Side-chain replacements in a minibinder for a hydrogenase maturation protease

The starting design is a 72-residue minibinder that lays two helices against a hydrogenase maturation protease from Gammaproteobacteria. Every structure and outcome described here is computed, and none is measured.

Target sequence: MSADNDATKNANKPLRRILIIAYGADSEADARVASKLLEELRERSIADSWWLTLIEDDALRLEHALDLRPNDLAIFIDTSMHGKAPFEFNEILTGGSAPILPVADAVLPSDLLHALATIGRQGTLPPSFRLTMPLSTEQSGKDIAPTSDASITAAVDFLENLLGDTSNAHWRSEINS

Starting binder sequence: SSLPIRIPFNGKIIDLTATDEGVIVEPEDPELLTEDVQIAIDLIYLHFKETGDPEKVRETAKRLFKYLRELQ

Predicted complex (target, then binder):
């Protein structure tokens, strides 16, 4: 059986450092999605890996560039009122030059990438991706409902799949919008 | 904008002065100027160039170095 030799060859790939930041505090629903998603992810054995950094915060700020820079890949988890269930996964493109707003204000993931590119200390910025969880405004009028449990579990399973093969090609093949 | 921003870091005091040409760092101690510290200084300079407001830059510098201490 020669398949075992191929599997052994792949098992010796260098490990890559991965950052996952879940953020959002526009509403209680945003905060609950971020917290619940990371809570479920932390229950998976792969989430205890030394090469994985998990961060939860109420907003992105310029100082999160310090978290981003030492990593090889990054995922920013947010929510959207217009998001498609179970979730959307897309690469963040950095081709535009948006000005960086004052550091005290919340920033976008593209702002962090732009800041790192502008200061020029890194040769290669980590490919970065958005995982967007859908929110709902159904039925309850003014209340924003958090993302369903089924969608959260689907997202955690999806993240586990990404963490199982950290190649750029694999992550890019999983883009779904 | 002429007075240094005094930041306690790793048991020492780092003085940062933002100028049009960059951020002056005192003391010039290679053991204090790790890669993360250099990135924080460059982000402070970028913020200075974007805002031109010395007091806002002072608060940003303090926040960045507080965050950097927490990462270590």
């Amino acid at each position: 059986m020669s398949a075992d030799n191929d599997a052994t060859k792949n098992a010796n790939k260098p490990l890559r450092r991965i950052l996952i930041i879940a953020y959002g505090a526009d509403s209680e629903a945003d905060a609950r999605v971020a917290s619940k998603l990371l809570e479920e992810l932390r229950e998976r054995s792969i989430a205890d890996s030394w090469w994985l950094t998990l961060i939860e915060d109420d907003a992105l700020r310029l100082e999160h560039a310090l978290d981003l820079r030492p990593n090889d890949l990054a995922i920013f988890i947010d929510t959207s009122m217009h998001g498609k269930a179970p979730f959307e996964f897309n690469e963040i493109l950095t081709g535009g030059s948006a000005p960086i707003l004052p550091v005290a204000d919340a920033v976008l993931p593209s702002d962090l990438l732009h800041a790192l590119a502008t200061i020029g200390r890194q040769g290669t910025l980590p490919p970065s991706f958005r995982l967007t969880m859908p929110l709902s405004t159904e039925q309850s009028g003014k209340d924003i409902a958090p993302t369903s449990d089924a969608s959260i579990t689907a997202a955690v399973d999806f993240l586990e799949n990404l963490l199982g093969d950290t190649s750029n090609a694999h992550w890019r093949s999983e883009i779904n919008s | 904008s002429s007075l240094p921003i005094r930041i306690p870091f790793n048991g020492k005091i780092i003085d940062l002065t933002a100028t049009d040409e960059g951020v002056i760092v005192e003391p010039e101690d290679p053991e204090l100027l790790t890669e993360d510290v250099q990135i924080a200084i460059d982000l402070i300079y970028l913020h200075f160039k974007e805002t031109g407001d010395p007091e806002k830059v002072r608060e940003t510098a303090k926040r960045l170095f507080k965050y950097l201490r927490e990462l270590q």

On the binder's first helix, I39, L43 and L46 cover a largely nonpolar patch that includes target L62, L66, A115 and I119. Beside it, binder E35 and D36 form salt bridges with target R69, while binder Q38 and D42 engage target R121 through a hydrogen bond and a salt bridge, respectively. On the second helix, binder R63 pairs with target E63, binder Y67 hydrogen-bonds to target D67, and binder L64 and L68 rest against target E63 and L66, respectively. All replacements are in the binder.

1. D42Y, on the first helix, is predicted to destabilize the complex. The aspartate lies against target I119 and pairs with target R121. Tyrosine keeps the I119 contact and reaches target A115 and T118, but gives up the salt bridge, and neighboring contacts rearrange. The new packing apparently does not repay the loss of the charge pair.

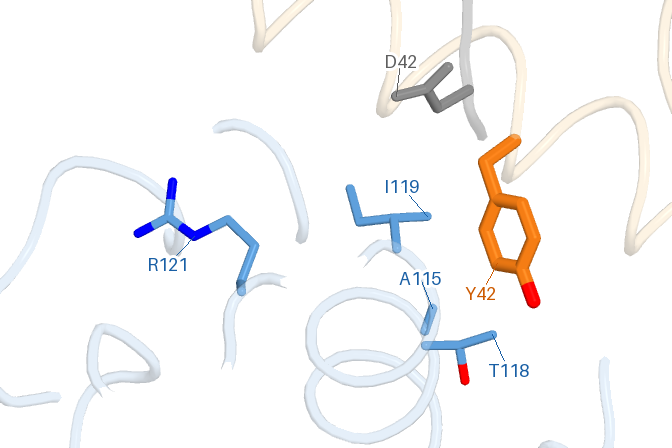
D42Y near target A115, T118, I119 and R121, with the old side chain in gray, the new one in orange and target residues in blue. In every panel, a dashed line is a polar contact in that particular model; the text goes by what most predictions agree on, which may be fewer bonds.

2. E50R+L64Y, one replacement on each helix, gives a far poorer predicted binder than the start. Binder E50 only grazes target I100, whereas arginine lies against target L101. Tyrosine at position 64 keeps the leucine's contact with target E63 and adds target L62. These contacts do not explain the decline, and neither replacement can be blamed separately.

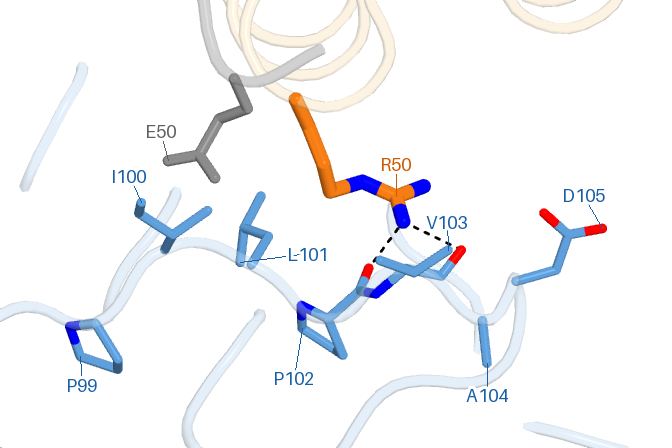
E50R beside the target stretch from P99 to D105, including I100 and L101.

3. R63L, on the second helix, makes a poorer predicted binder. The binder's arginine lies along target E63 and forms a salt bridge with it. Leucine, shorter and uncharged, makes no lasting contact with the target, which suggests that the position needs reach, positive charge or both.

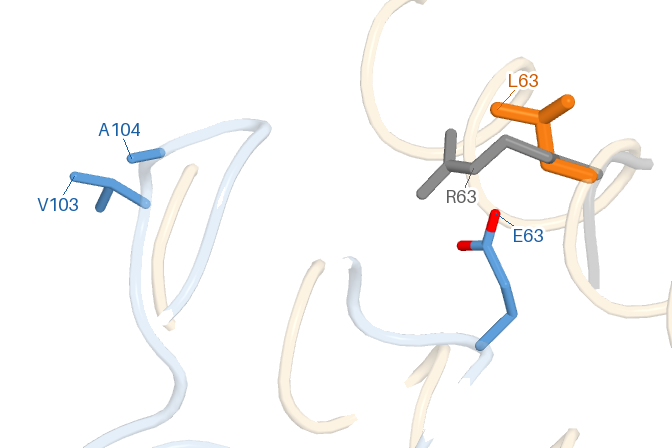
R63L with target E63, V103 and A104.

4. R63F is predicted to destabilize the complex relative to the start. Where arginine pairs with target E63, the phenyl ring only brushes it. A nonpolar ring has little to offer a carboxylate, so more bulk than leucine seems to be no remedy.

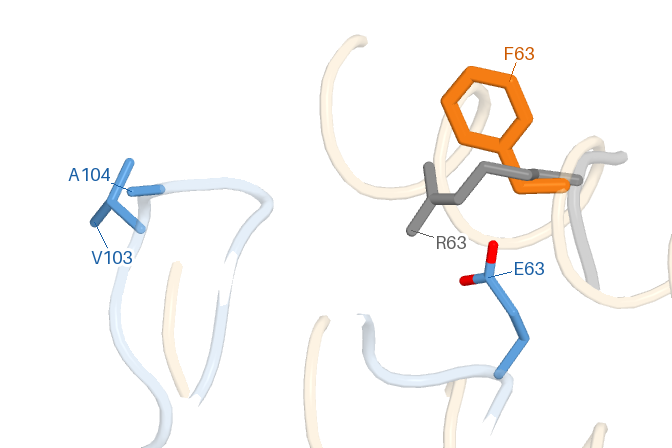
R63F alongside target E63, V103 and A104.

5. The R63W mutant is also a poorer predicted binder. Tryptophan loses the salt bridge to target E63 and finds no stable partner in its place. Three hydrophobic side chains of different sizes now give the same result, pointing to the missing charge pair as the likely common cause.

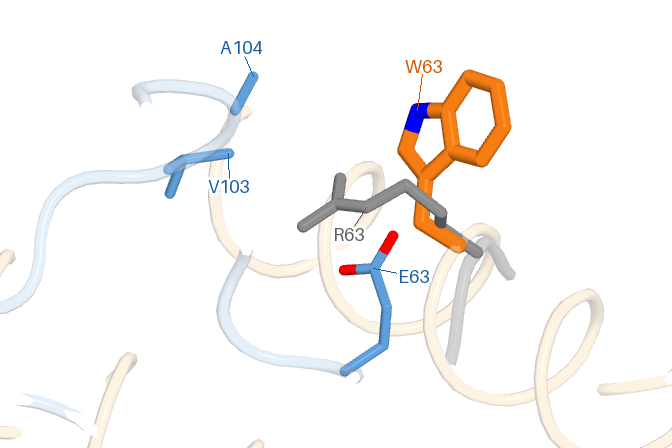
R63W near target E63, V103 and A104.

6. L43Y+H47F, on successive turns of the first helix, is predicted to destabilize the complex greatly. In the starting design, binder L43 sits against target L62 and I119, and binder H47 just reaches target V103. The mutant cannot be placed reliably on the target, so its contacts are unknown. Two larger side chains may crowd the interface, though their effects cannot be separated.

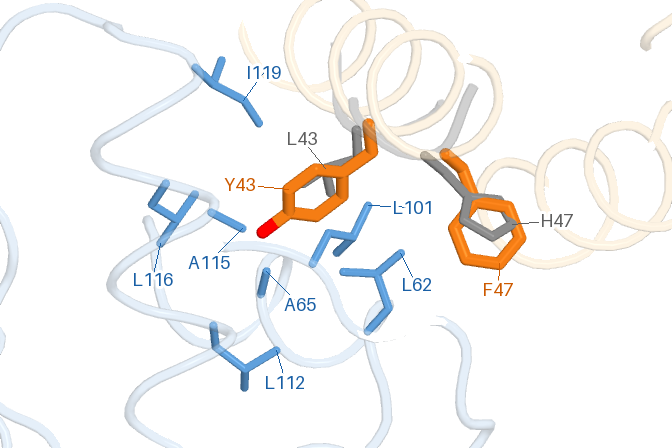
L43Y+H47F among target residues including L62, A65, L101, L116 and I119.

7. L43G yields a much poorer predicted binder. Glycine removes the side chain that touches target L62 and I119, and no dependable binding arrangement emerges. It probably leaves a gap in the nonpolar center of the interface, and its flexible backbone may also weaken the helix.

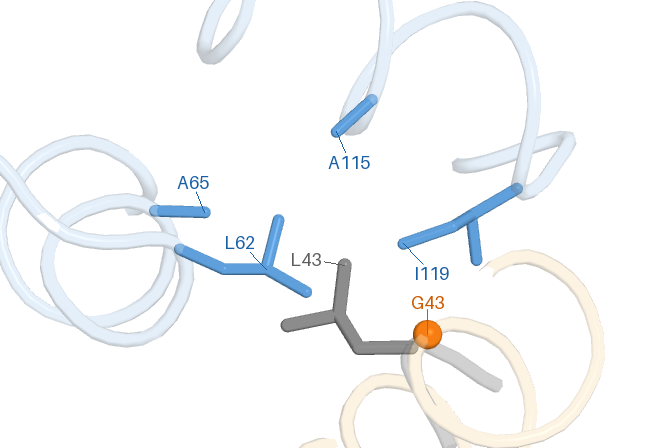
L43G with target L62, A65, A115 and I119.

8. With L43E, the complex is predicted to be strongly destabilized, and the binder's placement is again uncertain. In the leucine's site, glutamate would bury a charge against target L62 and I119, shedding water without gaining a partner. Together with the glycine mutant, this suggests that the site needs to be filled by something nonpolar.

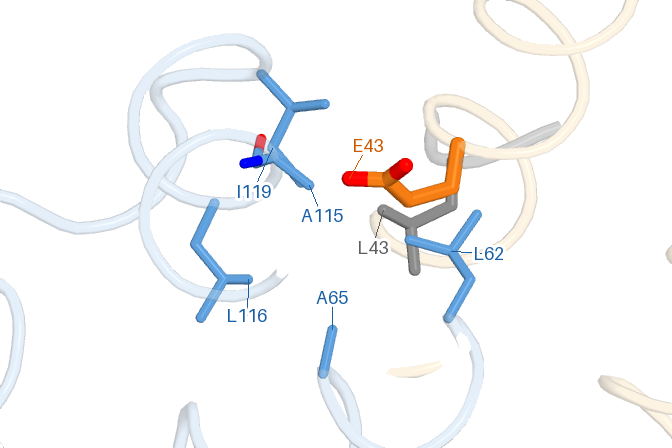
L43E, overlaid on the earlier design's pose, with target L62, A65, A115, L116 and I119.

9. Q38E+I39K, early in the first helix, is a poorer predicted binder than the start. Glutamate loses the glutamine's hydrogen bond and packing with target R121. Lysine gives up the isoleucine's contacts with target L66 and R121 and puts a positive charge beside target R69, whose salt bridge to binder D36 disappears. Repulsion is a plausible contributor, but neither replacement is tested alone.

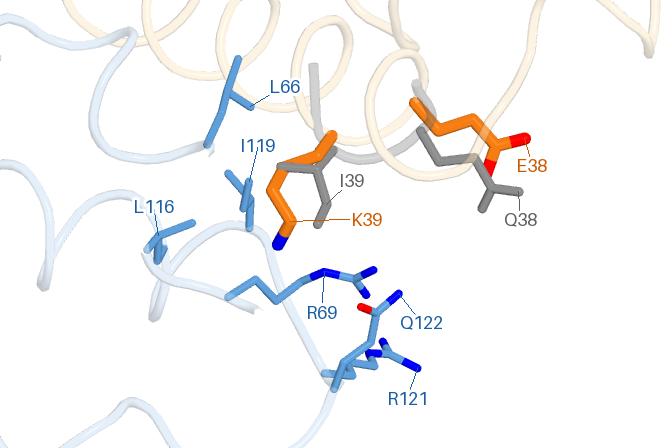
Q38E+I39K near target residues including L66, R69, I119 and R121.

10. D42W is predicted to make the complex less stable. The indole lies against target T118 and I119, but the aspartate's packing and salt bridge with target R121 are gone. As with tyrosine, an aromatic surface seems to be worth less here than a negative charge.

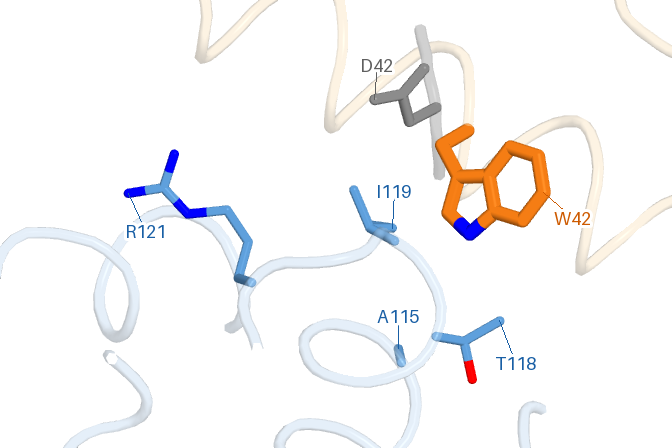
D42W with target A115, T118, I119 and R121.

11. D42L+L64Y produces a far poorer predicted binder. Originally, binder D42 meets target I119 and R121, and binder L64 meets target E63; the mutant has no trustworthy bound structure to compare. Leucine cannot form the aspartate's salt bridge. Both mutants containing L64Y suffer large declines, which casts suspicion on the tyrosine without isolating its effect.

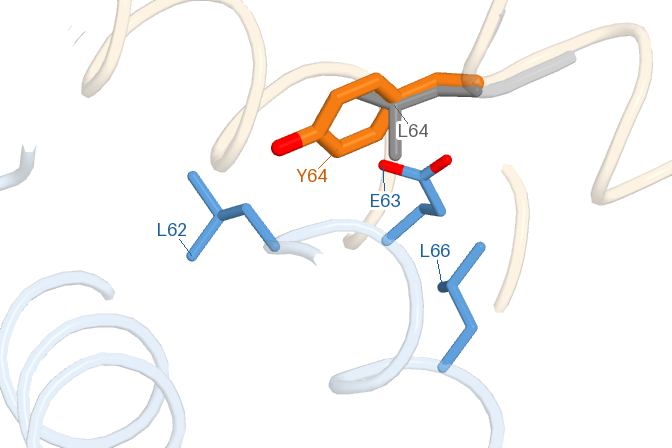
L64Y beside target L62, E63 and L66.

12. D42I is predicted to destabilize the complex, leaving the start as the best design so far. Isoleucine still touches target I119, but target R121 loses both this salt bridge and its contact with binder I39. Aliphatic and aromatic replacements fare alike, so the aspartate's charge is probably what matters.

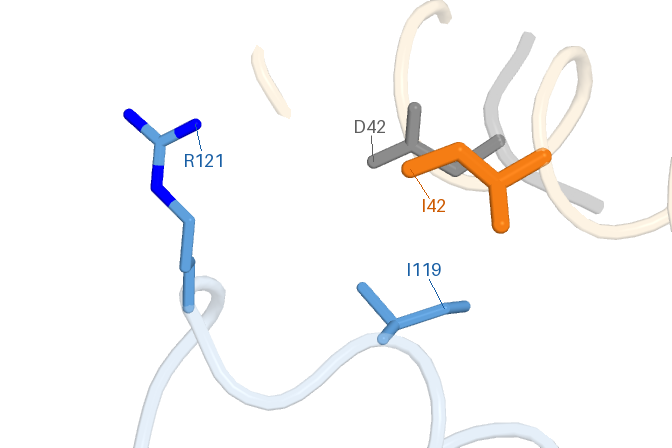
D42I with target I119 and R121.

13. K56I+V57T, on the second helix, is predicted to stabilize the complex and becomes the best design so far. Neither position holds a steady contact with the target before or after, although binder L64 gains one with target L62. The benefit may be indirect, perhaps a small adjustment in how the helix sits, but the contacts do not establish a cause. Both replacements are carried forward.

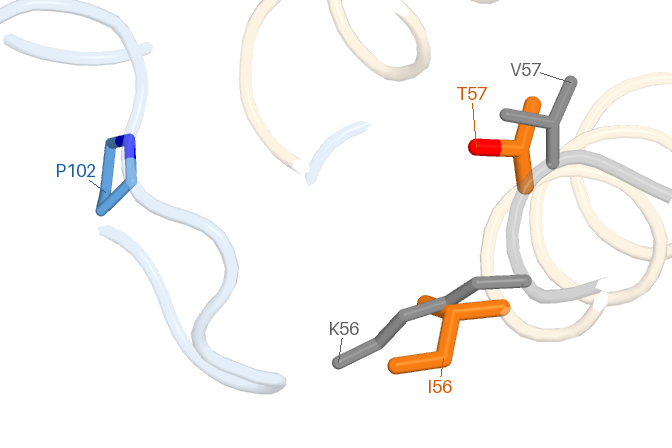
K56I+V57T with target P102.

14. Adding T60Y, also on the second helix, gives a poorer predicted binder than the best design so far. Threonine scarcely reaches target L62, whereas tyrosine rests against it, and binder L64 shifts its contact from target L62 to L66. The ring may be displacing a neighbor that already serves this surface well.

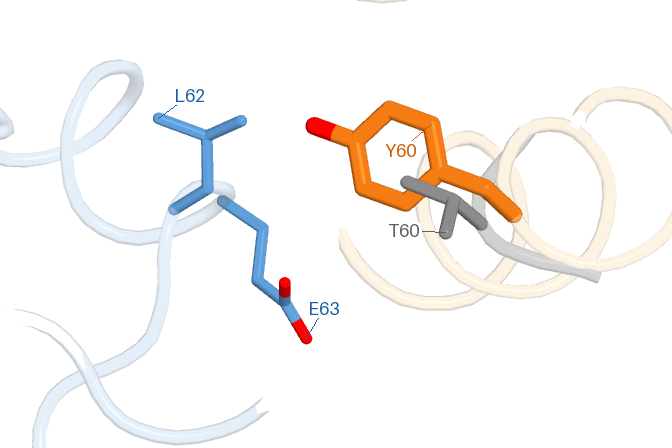
T60Y beside target L62 and E63.

15. T51W+Y67D is predicted to destabilize the complex severely. Beforehand, binder T51 on the first helix touches target V103, while binder Y67 lies against target E63 and D67 and hydrogen-bonds to the latter. The mutant's binding mode is unresolved. An aspartate facing those two acidic residues would probably be repelled, but the bulky tryptophan could also contribute.

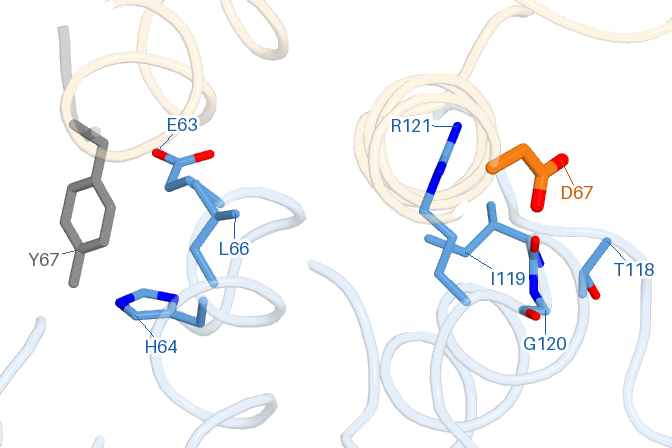
Y67D, overlaid on the earlier design's pose, with target residues including E63, H64 and L66.

16. E50A, late in the first helix, leaves predicted binding essentially unchanged and is not kept. Alanine loses the glutamate's contact with target L101, while binder L43 gains contacts with target A65 and L66, and binder H47 settles against target L62. Either the loop contact is worth little or these gains offset its loss.

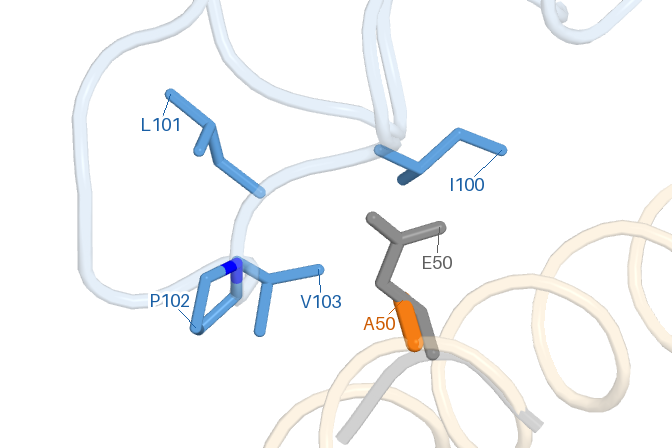
E50A with target I100, L101, P102 and V103.

17. Q38L+H47V, both on the first helix, makes a better predicted binder, and the pair joins the best design so far. Leucine stays against target R121 without the glutamine's hydrogen bond. Valine meets target P102, whereas histidine only skims target L62. The gain comes even though binder E35 loses its salt bridge to target R69 and binder R63 its packing against target E63. Better nonpolar fit may be responsible, but the credit belongs to the pair.

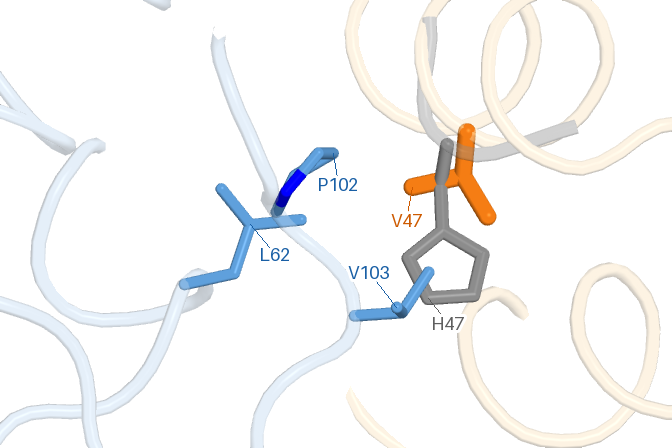
H47V near target L62, P102 and V103.

18. A18L, in the binder's second strand, is predicted to stabilize the complex further and is kept. Neither alanine nor leucine makes a persistent contact with the target, though binder R63 regains its packing against target E63. The larger side chain may support the binder's own fold, an inference the interface contacts cannot confirm.

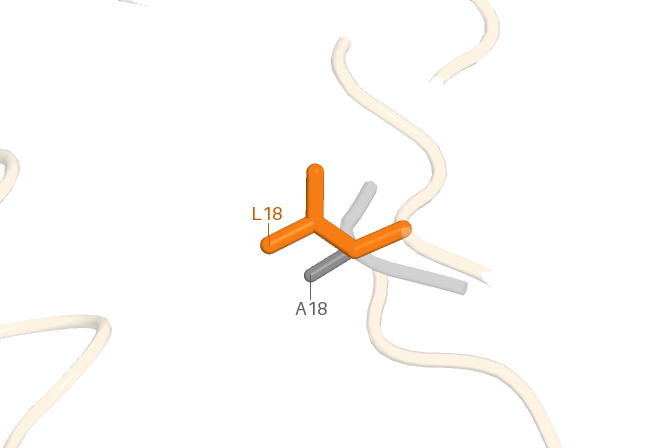
A18L, with no target residue close enough to be drawn.

The best design overall carries A18L+Q38L+H47V+K56I+V57T. It is a far better predicted binder than the start, and its interface is modelled with confidence.

Final binder sequence: SSLPIRIPFNGKIIDLTLTDEGVIVEPEDPELLTEDVLIAIDLIYLVFKETGDPEITRETAKRLFKYLRELQ

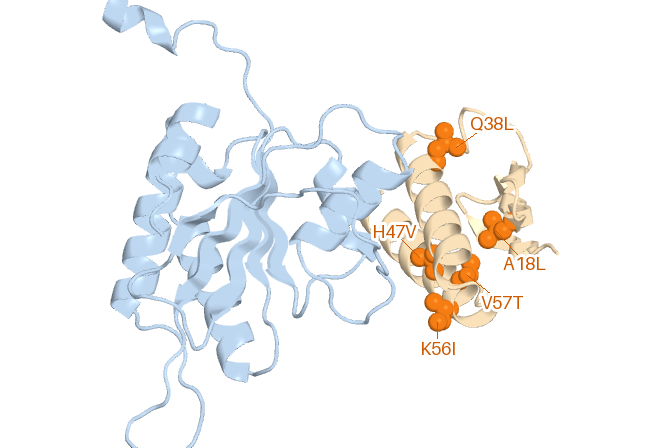
The whole final complex, with the target in pale blue, the binder in pale orange and side chains that differ from the start as orange spheres.

Against this target, the predictions favor a nonpolar center bordered by complementary charges. Binder I39, L43, L46 and L68 supply aliphatic side chains to the patch around target L66, A115 and I119. Position 43 is especially sensitive, with leucine strongly preferred to glycine or glutamate. At the border, the favored arrangement has an acid at binder position 42 for target R121 and an arginine at position 63 for target E63. It also retains binder D36 opposite target R69, and binder Y67 hydrogen-bonded to target D67.

The predicted gains come from modest, mostly aliphatic side chains: binder L38 with V47, I56 with T57, and L18 away from the interface. The predictions argue against trading the salt bridges at binder positions 42 and 63 for hydrophobic bulk, and against tyrosine at position 60. Less certainly, because the evidence comes from paired replacements, they disfavor positive charge near target R69, negative charge near target E63 and D67, and large aromatic rings at binder positions 43, 47, 51 and 64.